# Reading a nanobody interface, mutation by mutation

Our target is a DUF2846 domain-containing protein from Paracoccus: MNFWLRVICLLLMPLAAWAEDRPRAGILWNRSGLPATFPLQVKTLPGKDYVVFLVDPDTDDPAIAGYIRGGTFFRLLVPPGNYLLRFAYGTDWRGQDDLFGPDTGWTQIDKPLDFRVIGTSRRSGYLVTLIEENGSMKIVEAAPQDWCQSLRRSSQIREYPKDLPGTTDRDAPKLRYLDQQVQIYDRLCA

Our starting binder is this nanobody: QVQLQESGGGLVQAGGSLRLSCAASGSISSIDIMGWYRQAPGKLRELVAAINIDGYTKYADSVKGRFTISRDNAKNTVYLQMNSLKAEDTAVYYCNALIYLGDPSDEYWGQGTQVTVSS

Here is the predicted structure of the unmutated complex.
Amino acid sequence: MNFWLRVICLLLMPLAAWAEDRPRAGILWNRSGLPATFPLQVKTLPGKDYVVFLVDPDTDDPAIAGYIRGGTFFRLLVPPGNYLLRFAYGTDWRGQDDLFGPDTGWTQIDKPLDFRVIGTSRRSGYLVTLIEENGSMKIVEAAPQDWCQSLRRSSQIREYPKDLPGTTDRDAPKLRYLDQQVQIYDRLCA
Amino acid sequence: QVQLQESGGGLVQAGGSLRLSCAASGSISSIDIMGWYRQAPGKLRELVAAINIDGYTKYADSVKGRFTISRDNAKNTVYLQMNSLKAEDTAVYYCNALIYLGDPSDEYWGQGTQVTVSS
Repeated sequence: MNFWLRVICLLLMPLAAWAEDRPRAGILWNRSGLPATFPLQVKTLPGKDYVVFLVDPDTDDPAIAGYIRGGTFFRLLVPPGNYLLRFAYGTDWRGQDDLFGPDTGWTQIDKPLDFRVIGTSRRSGYLVTLIEENGSMKIVEAAPQDWCQSLRRSSQIREYPKDLPGTTDRDAPKLRYLDQQVQIYDRLCA
Repeated sequence: QVQLQESGGGLVQAGGSLRLSCAASGSISSIDIMGWYRQAPGKLRELVAAINIDGYTKYADSVKGRFTISRDNAKNTVYLQMNSLKAEDTAVYYCNALIYLGDPSDEYWGQGTQVTVSS
């Protein structure tokens, strides 16, 4: 038994031994050095998966990447900046270097999208829709979908703790105060 | 909660036709994608057809030209017209819906309906 028999055995191994599992939908990496807080939603039909790259149009450097499971909900928080959206797509994930292998398809948005704070409480965001027509992937729409901060107040009447000799003091008055709490949350702008 | 109810499955001869329906009920604001998947015994579940709220469609290659997906947004119902049926179309057909609720959309599945194509 020689080298050729070992080579033949390796060629008969199942292809699944070299496949990688599909990533979870969401961020793959962020190389911008910035916090990612601006919303990008991408709508897709099922059948293929995608990687979205947000690319600096001046340097052609990708800042952040996310994995999209086609036909499922996808939202990525992205760093501030002005980015071209570039999509890789396919069916057989092979890892971050090979993406979907030699049949990896590509499409890119026509114009950069601007992710920034607007005024005091508004962050720009976008909804991007991809479809497949006649065998080619098309970006049909890139519409604003901004987030706004909102406040929610709640009030509770609370009792002050009291120190009692022994086990209980049934005669002592209970002191009360109004406790206010404020929550800050994001919502779609009106 | 949203519930999906499939109907229209059954036994049909090769070359025949069936129409599947899937009605969504419950607290529904907007359904983004509706679709059909199928699973034959011993095989993985596979996409058959999908349609989004704007009417864009996707078909599996094995059903292109034979099957047509459509939706009635007023009734929250998706249909699959299956023509020129073949033995290899025999499977349990599952309805799927993606419902956008502002923060992560909920994905829902029906219980499935059997389609059997006899020779």

We number residues sequentially along each chain, without an antibody scheme. Every structure here, and every verdict on whether a mutation helps, harms or leaves binding alone, comes from computation rather than measurement.

Let's walk around the site. The target's loop at L45 and P46 meets binder residues L47, A50 and K58. Binder Y56 lies against target I131 and V140, while binder K58 and D32 form salt bridges with target E132 and K43, respectively. A second target loop, G71 to F73, meets I33 of CDR1 and several residues of CDR3.

## CDR3 and the target's F73 loop

We begin with Y100N+D103W+S105W, all in CDR3. In the starting design, Y100 and S105 rest against target F73, and D103 just grazes it. By the model, this candidate is less likely to bind, so the start remains the current lead. The variant cannot be placed reliably; losing an aromatic partner for F73 or adding two bulky rings could be responsible.

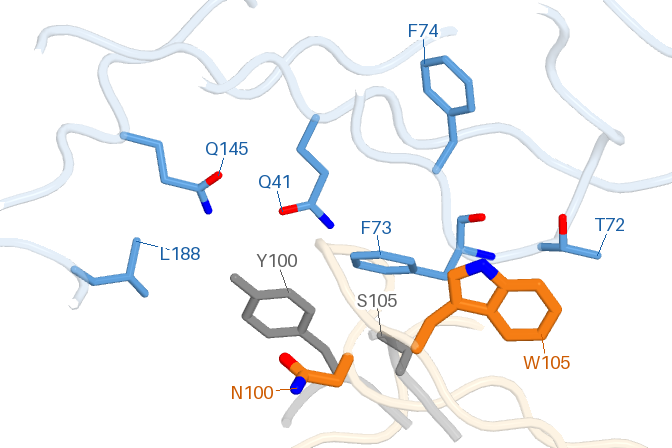
S105W and Y100N are laid onto the starting pose near target T72, F73 and F74, with old side chains gray, new ones orange and target residues blue. The close-ups each come from a single predicted structure, whose polar contacts are dashed; some don't hold up in repeat predictions, and the text doesn't count them.

Next comes L98V+G102S+S105D. Binder L98 contacts target T72, the backbone of G102 hydrogen-bonds to target R75, and S105 sits against target F73. The modelled interface improves greatly, and we carry all three mutations forward.

In a shifted pose, binder D105 keeps the contact with F73 and hydrogen-bonds to its backbone. V98 only brushes target G71, and S102 has no steady partner. Binder K58 gains a hydrogen bond to the target's P46 backbone, while D32 loses its salt bridge and P104 its contact with F73. Aspartate is a good acceptor for a backbone NH, which may explain the gain, though its contribution is not isolated.

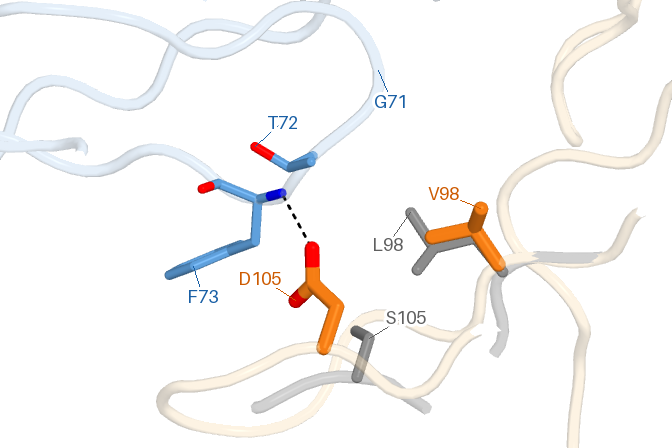
S105D and L98V appear beside target G71, T72 and F73, with the old binder laid onto the new pose.

## Around the target's L45 and P46

Now take K58D alone. This CDR2 lysine lies against target L45, bonds to the P46 backbone and pairs with E132, though it also sits near the target's positive K48. The mutation is predicted to be severely damaging, and we keep the lysine. No dependable pose emerges. Aspartate probably lacks the reach for those contacts and repels E132, outweighing any attraction to K48.

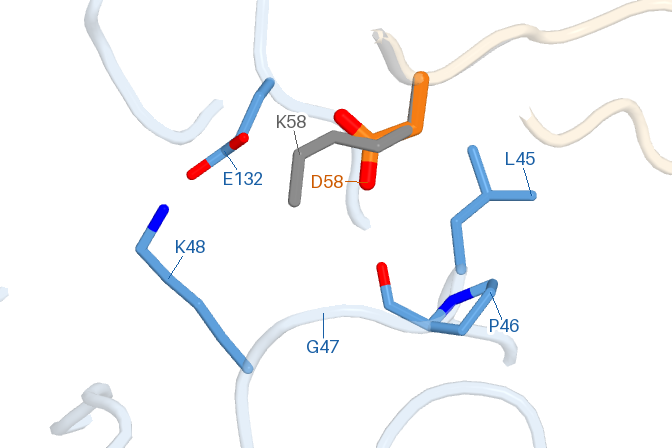
K58D is overlaid on the lead's pose among target L45, P46, K48 and E132.

In A50P+I51L+L101F, we change a CDR2 alanine that sits against target P46, along with two residues that skim target L45 and F73. The modelled interface deteriorates sharply, and the current lead stays. Binder P50 touches both L45 and P46, but L51 and F101 find no steady partners. The pose moves, and binder K58 loses its L45 contact, hydrogen bond and salt bridge. New contacts from binder D32 and Y100 to target K43 apparently cannot compensate.

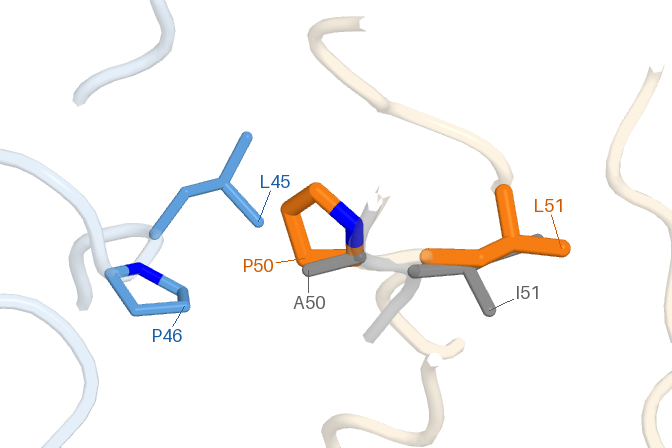
A50P and I51L are shown with target L45 and P46.

What about I33N+T57F+E107I? Binder I33 spans target P46 and G71, T57 lightly touches target L45 and E132, and E107 has no regular contact. This candidate is far less likely to bind, by the model, and is set aside. Without a trustworthy pose, we can only suspect that polar asparagine is a poor replacement for a hydrophobic link between two target loops.

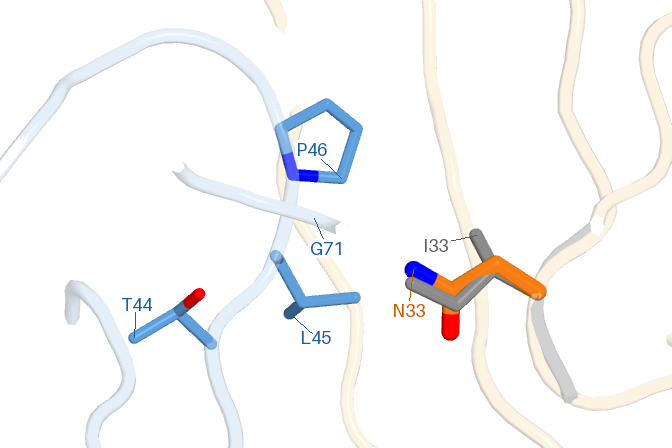
I33N is laid onto the lead's pose near target L45, P46 and G71.

A50T+N52K+Y56S stays within CDR2. Here A50 meets target P46, N52 meets target L45, and Y56 covers target T129, I131 and V140. The combination is predicted to be very damaging, so we drop it. The model finds no convincing arrangement. Serine would leave much of a hydrophobic patch uncovered, and the two larger residues might crowd the target loop.

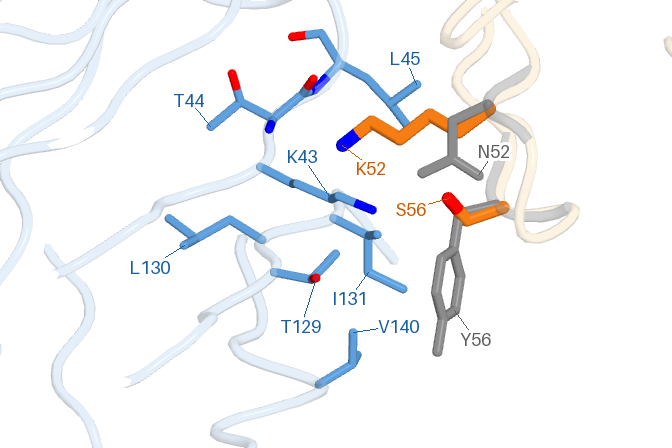
Y56S and N52K are superimposed on the lead's pose beside target L45, T129, I131 and V140.

## Across both target loops and the neighbouring strands

With I51N+Y100I+L101F, the main contact at stake is binder Y100 against target T72 and F73; I51 and L101 only graze target L45 and F73. By the model, binding becomes much less likely, and the lead is unchanged. The placement is uncertain. Branched isoleucine may fit poorly where tyrosine lay, or asparagine at 51 may unsettle the nanobody's own packing.

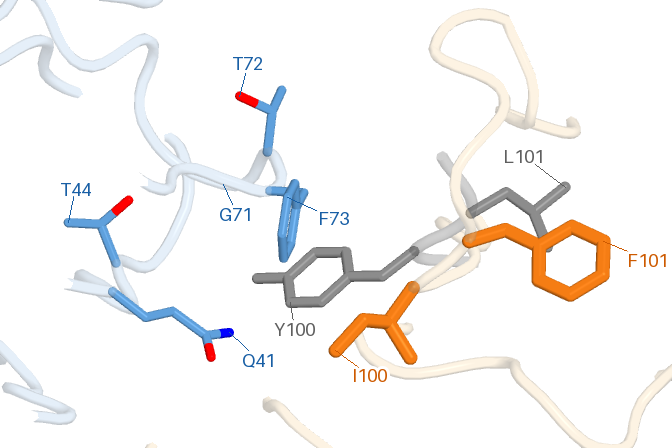
Y100I and L101F are overlaid on the lead's pose near target G71, T72 and F73.

Consider I33T+D105E+E107A. Binder I33 touches target P46 and G71, D105 holds the target's F73 backbone, and E107 has no steady partner. The modelled interface deteriorates badly, and none of these is kept. We get no reliable pose, but threonine offers less hydrophobic surface, and glutamate may put its carboxylate too far out for the hydrogen bond.

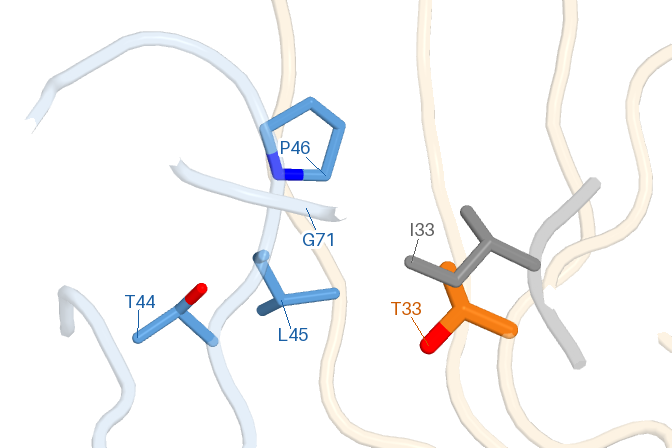
I33T is shown among target T44, L45, P46 and G71.

Another candidate is D54N+L101Y+D105E. In the current lead, D54 forms a salt bridge with target K43, L101 brushes target F73, and D105 bonds to that residue's backbone. The set is predicted to be damaging, and the lead holds. Neither N54 nor E105 keeps a steady contact, and Y101 remains peripheral. Binder D32 and Y100 pick up target K43, while K58 loses its hydrogen bond. Glutamate preserves the charge at 105 but not the contact, which suggests that length matters there.

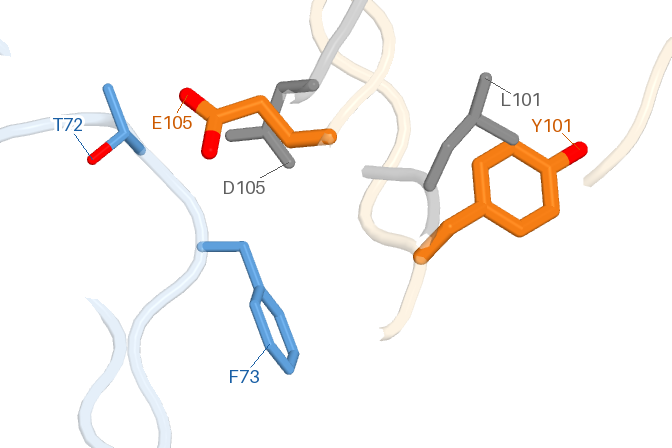
D105E and L101Y appear next to target T72 and F73.

We return to CDR2 for A50G+Y56L+T57W. A50 rests on target P46, Y56 covers the target's I131 and V140 patch, and T57 skims target L45 and E132. The model makes this candidate far less likely to bind, so we leave it behind. Its pose is unresolved. Leucine may not replace a broad, flat ring, although the flexible glycine or bulky tryptophan could equally be at fault.

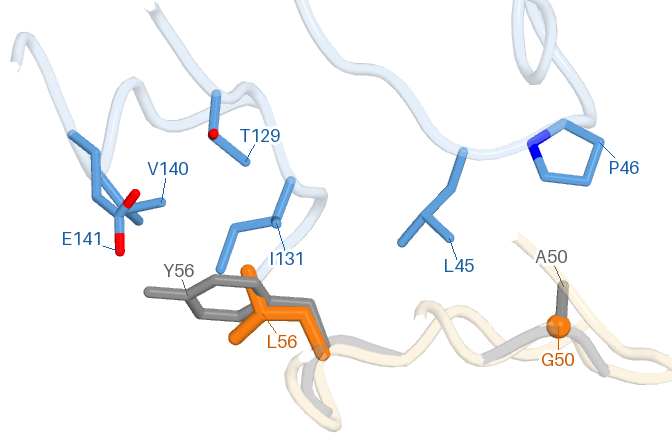
Y56L and A50G are laid onto the lead's pose by target L45, P46, I131 and V140.

I33F+K58N+L101V changes all three CDRs. I33 contacts target P46 and G71, K58 engages target L45, P46 and E132, and L101 hardly reaches target F73. The predicted damage is large, and the lead stays. There is no credible pose to inspect, but asparagine cannot make the lysine's salt bridge, and phenylalanine may be too big between the loops.

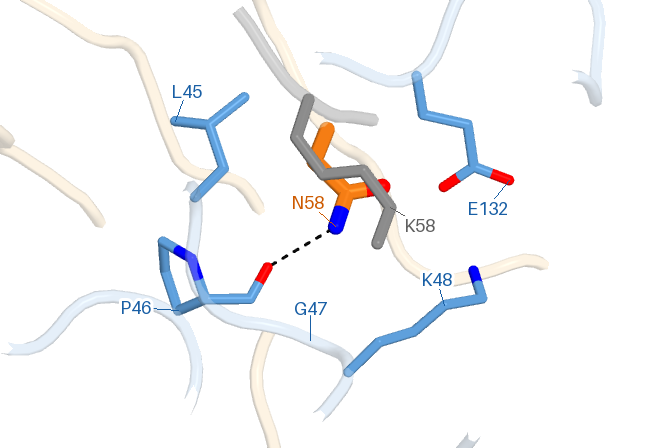
K58N is shown with target L45, P46, K48 and E132.

Now we try A50G+N52I+D105H, at positions that touch target P46, L45 and F73, respectively. The modelled interface deteriorates, and we do not adopt it. In a shifted pose, binder I52 contacts target K43 and L45, but G50 only grazes the loop and H105 has no steady partner. Binder I33 also leaves target P46, and Y56 leaves target V140. The local gain seems too small to pay for these losses.

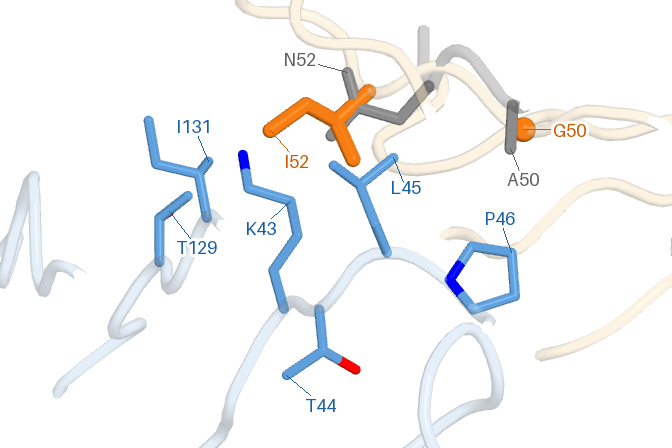
N52I and A50G appear near target K43, L45, P46 and I131.

## From target Q41 and K43 to the I131 patch

Y100M is a single mutation of the CDR3 tyrosine lying against target T72 and F73. It is predicted to be advantageous, and this candidate becomes the current lead.

M100 keeps both contacts, adds target K43 and G71, and hydrogen-bonds through its backbone to target Q41. Binder D32 regains its salt bridge and I33 reaches target L45, although K58 loses its hydrogen bond. A flexible, unbranched side chain plausibly follows this surface more closely in this version of CDR3.

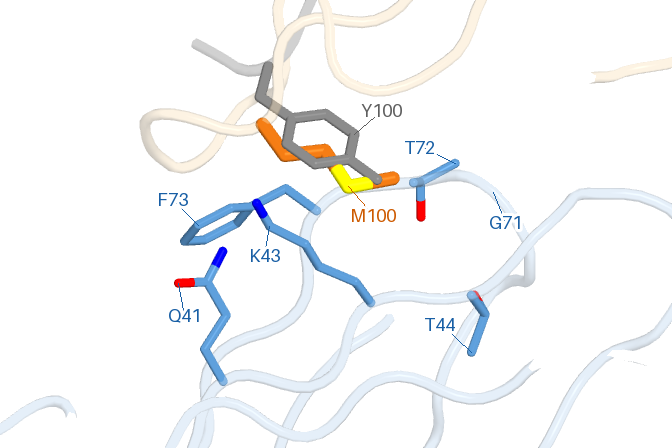
Y100M is shown among target Q41, K43, G71, T72 and F73.

N52D also comes alone, at a CDR2 residue that now lightly touches target L45, T129 and I131. By the model, the candidate is much less likely to bind, so asparagine stays. No reliable pose results. Because the shape hardly changes, the likely cost is placing a negative charge beside a largely nonpolar surface. Even a light contact can be chemically demanding.

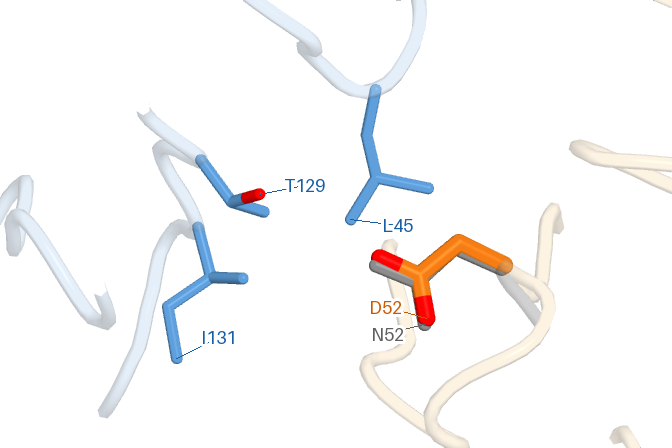
N52D is overlaid on the lead's pose beside target L45, T129 and I131.

Next is Y56M+T57N+M100W. Binder Y56 lies on target I131 and V140, T57 brushes target L45 and E132, and M100 reaches from target Q41 and K43 to the F73 loop. The modelled interface deteriorates severely, and we retain the lead. With the placement in doubt, we can only suggest that tryptophan is too bulky at 100 or that the ring at 56 is missed.

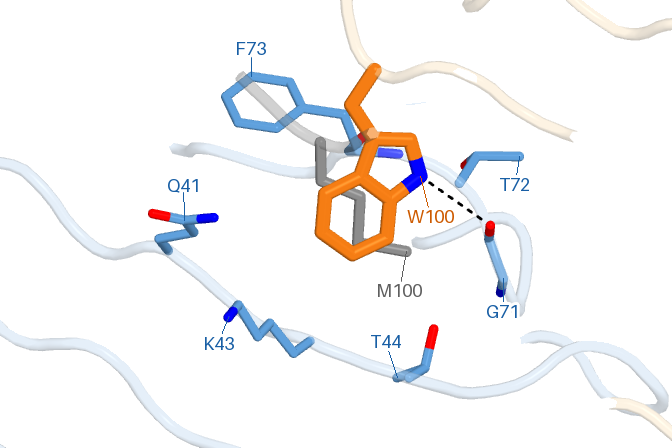
M100W appears with target Q41, K43, T72 and F73.

## The CDR3 tip and its surroundings

I51A+S102F+D103K alters residues with only glancing contacts: I51 with target L45, and S102 and D103 with target F73. This candidate is more likely to bind, by the model, and all three mutations go forward.

Binder F102 now reaches target L188, while A51 and K103 remain marginal. Binder P104 settles against F73, and I33 loses L45. The added hydrophobic contact is an appealing explanation, though we cannot separate the three effects.

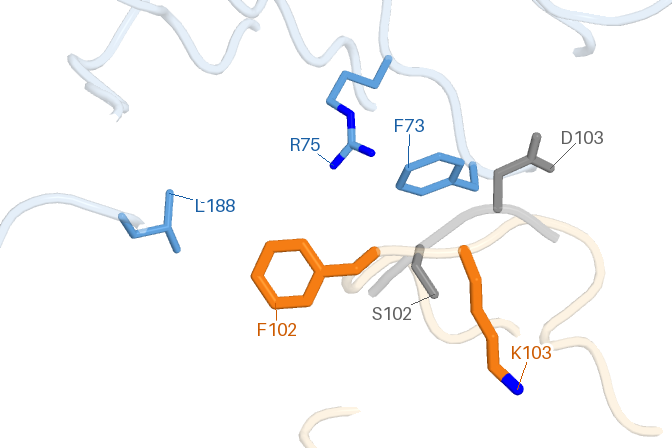
S102F and D103K are shown near target F73, R75 and L188.

Take D54G+T57Y+M100Q. Binder D54 now has no steady partner, T57 skims target L45 and E132, and M100 retains its contacts with target Q41, K43 and the F73 loop. The combination is predicted to be highly damaging and is not kept. The model cannot settle on a pose. Glutamine has roughly methionine's length, but its polar tip may pack poorly; the CDR2 mutations could also contribute.

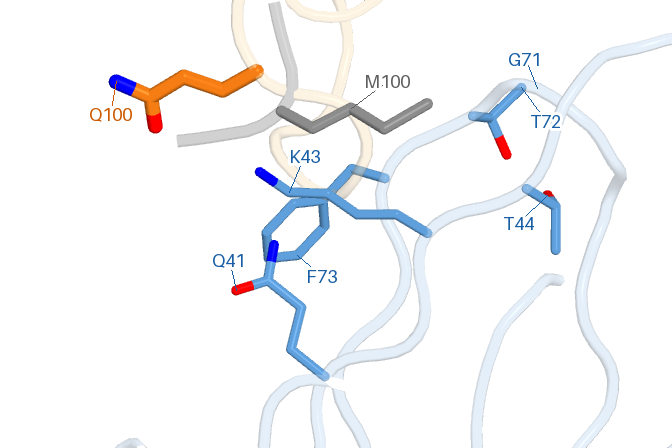
M100Q is laid onto the lead's pose among target Q41, K43, T72 and F73.

Now consider M100Y+K103D+P104G. M100 bonds to target Q41 and lies against target K43 and the F73 loop, K103 grazes F73, and P104 rests on it. The modelled interface improves, and this candidate becomes the current lead.

Binder Y100 contacts target K43, T72 and F73, and D103 forms a salt bridge with target R75. G104 only brushes F73, but F102 adds target W147, and D105 again holds the F73 backbone. Binder D32 loses its salt bridge. Since Y100 and D103 are the starting residues, context seems to matter: glycine may let a loop carrying F102 settle differently.

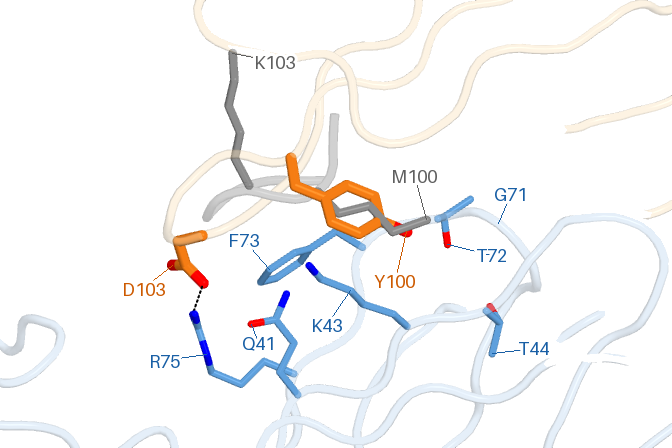
M100Y and K103D appear with target K43, T72, F73 and R75.

## The whole interface

That candidate is the best overall and, by the model, far more likely to bind than the start. It carries I51A+L98V+G102F+P104G+S105D: QVQLQESGGGLVQAGGSLRLSCAASGSISSIDIMGWYRQAPGKLRELVAAANIDGYTKYADSVKGRFTISRDNAKNTVYLQMNSLKAEDTAVYYCNAVIYLFDGDDEYWGQGTQVTVSS

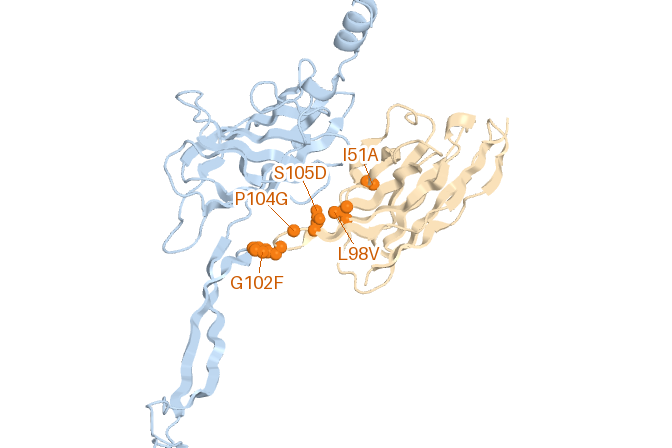
The whole complex shows the target in pale blue and the binder in pale orange, with side chains that differ from the start as orange spheres.

So what does this target want? Around its L45 and P46, the predictions favor compact hydrophobic packing from binder I33, L47 and A50. They favor the aromatic Y56 over target I131 and V140, and the long, positive K58 reaching target E132.

In CDR3, they favor tyrosine or methionine at 100 against the F73 loop, depending on the neighbours, and a short aspartate at 105 for the F73 backbone. The best model also has aromatic F102 against target W147, R187 and L188, with target R75 held by the F102 backbone and the acidic D103.

The clearest thing to avoid, by the model, is aspartate at binder 52 or 58, since each is tested alone. Replacing binder I33, A50 or Y56, enlarging D105, or putting N, I, W or Q at 100 also looks unfavorable, but those mutations come in groups, so we hold those lessons more loosely.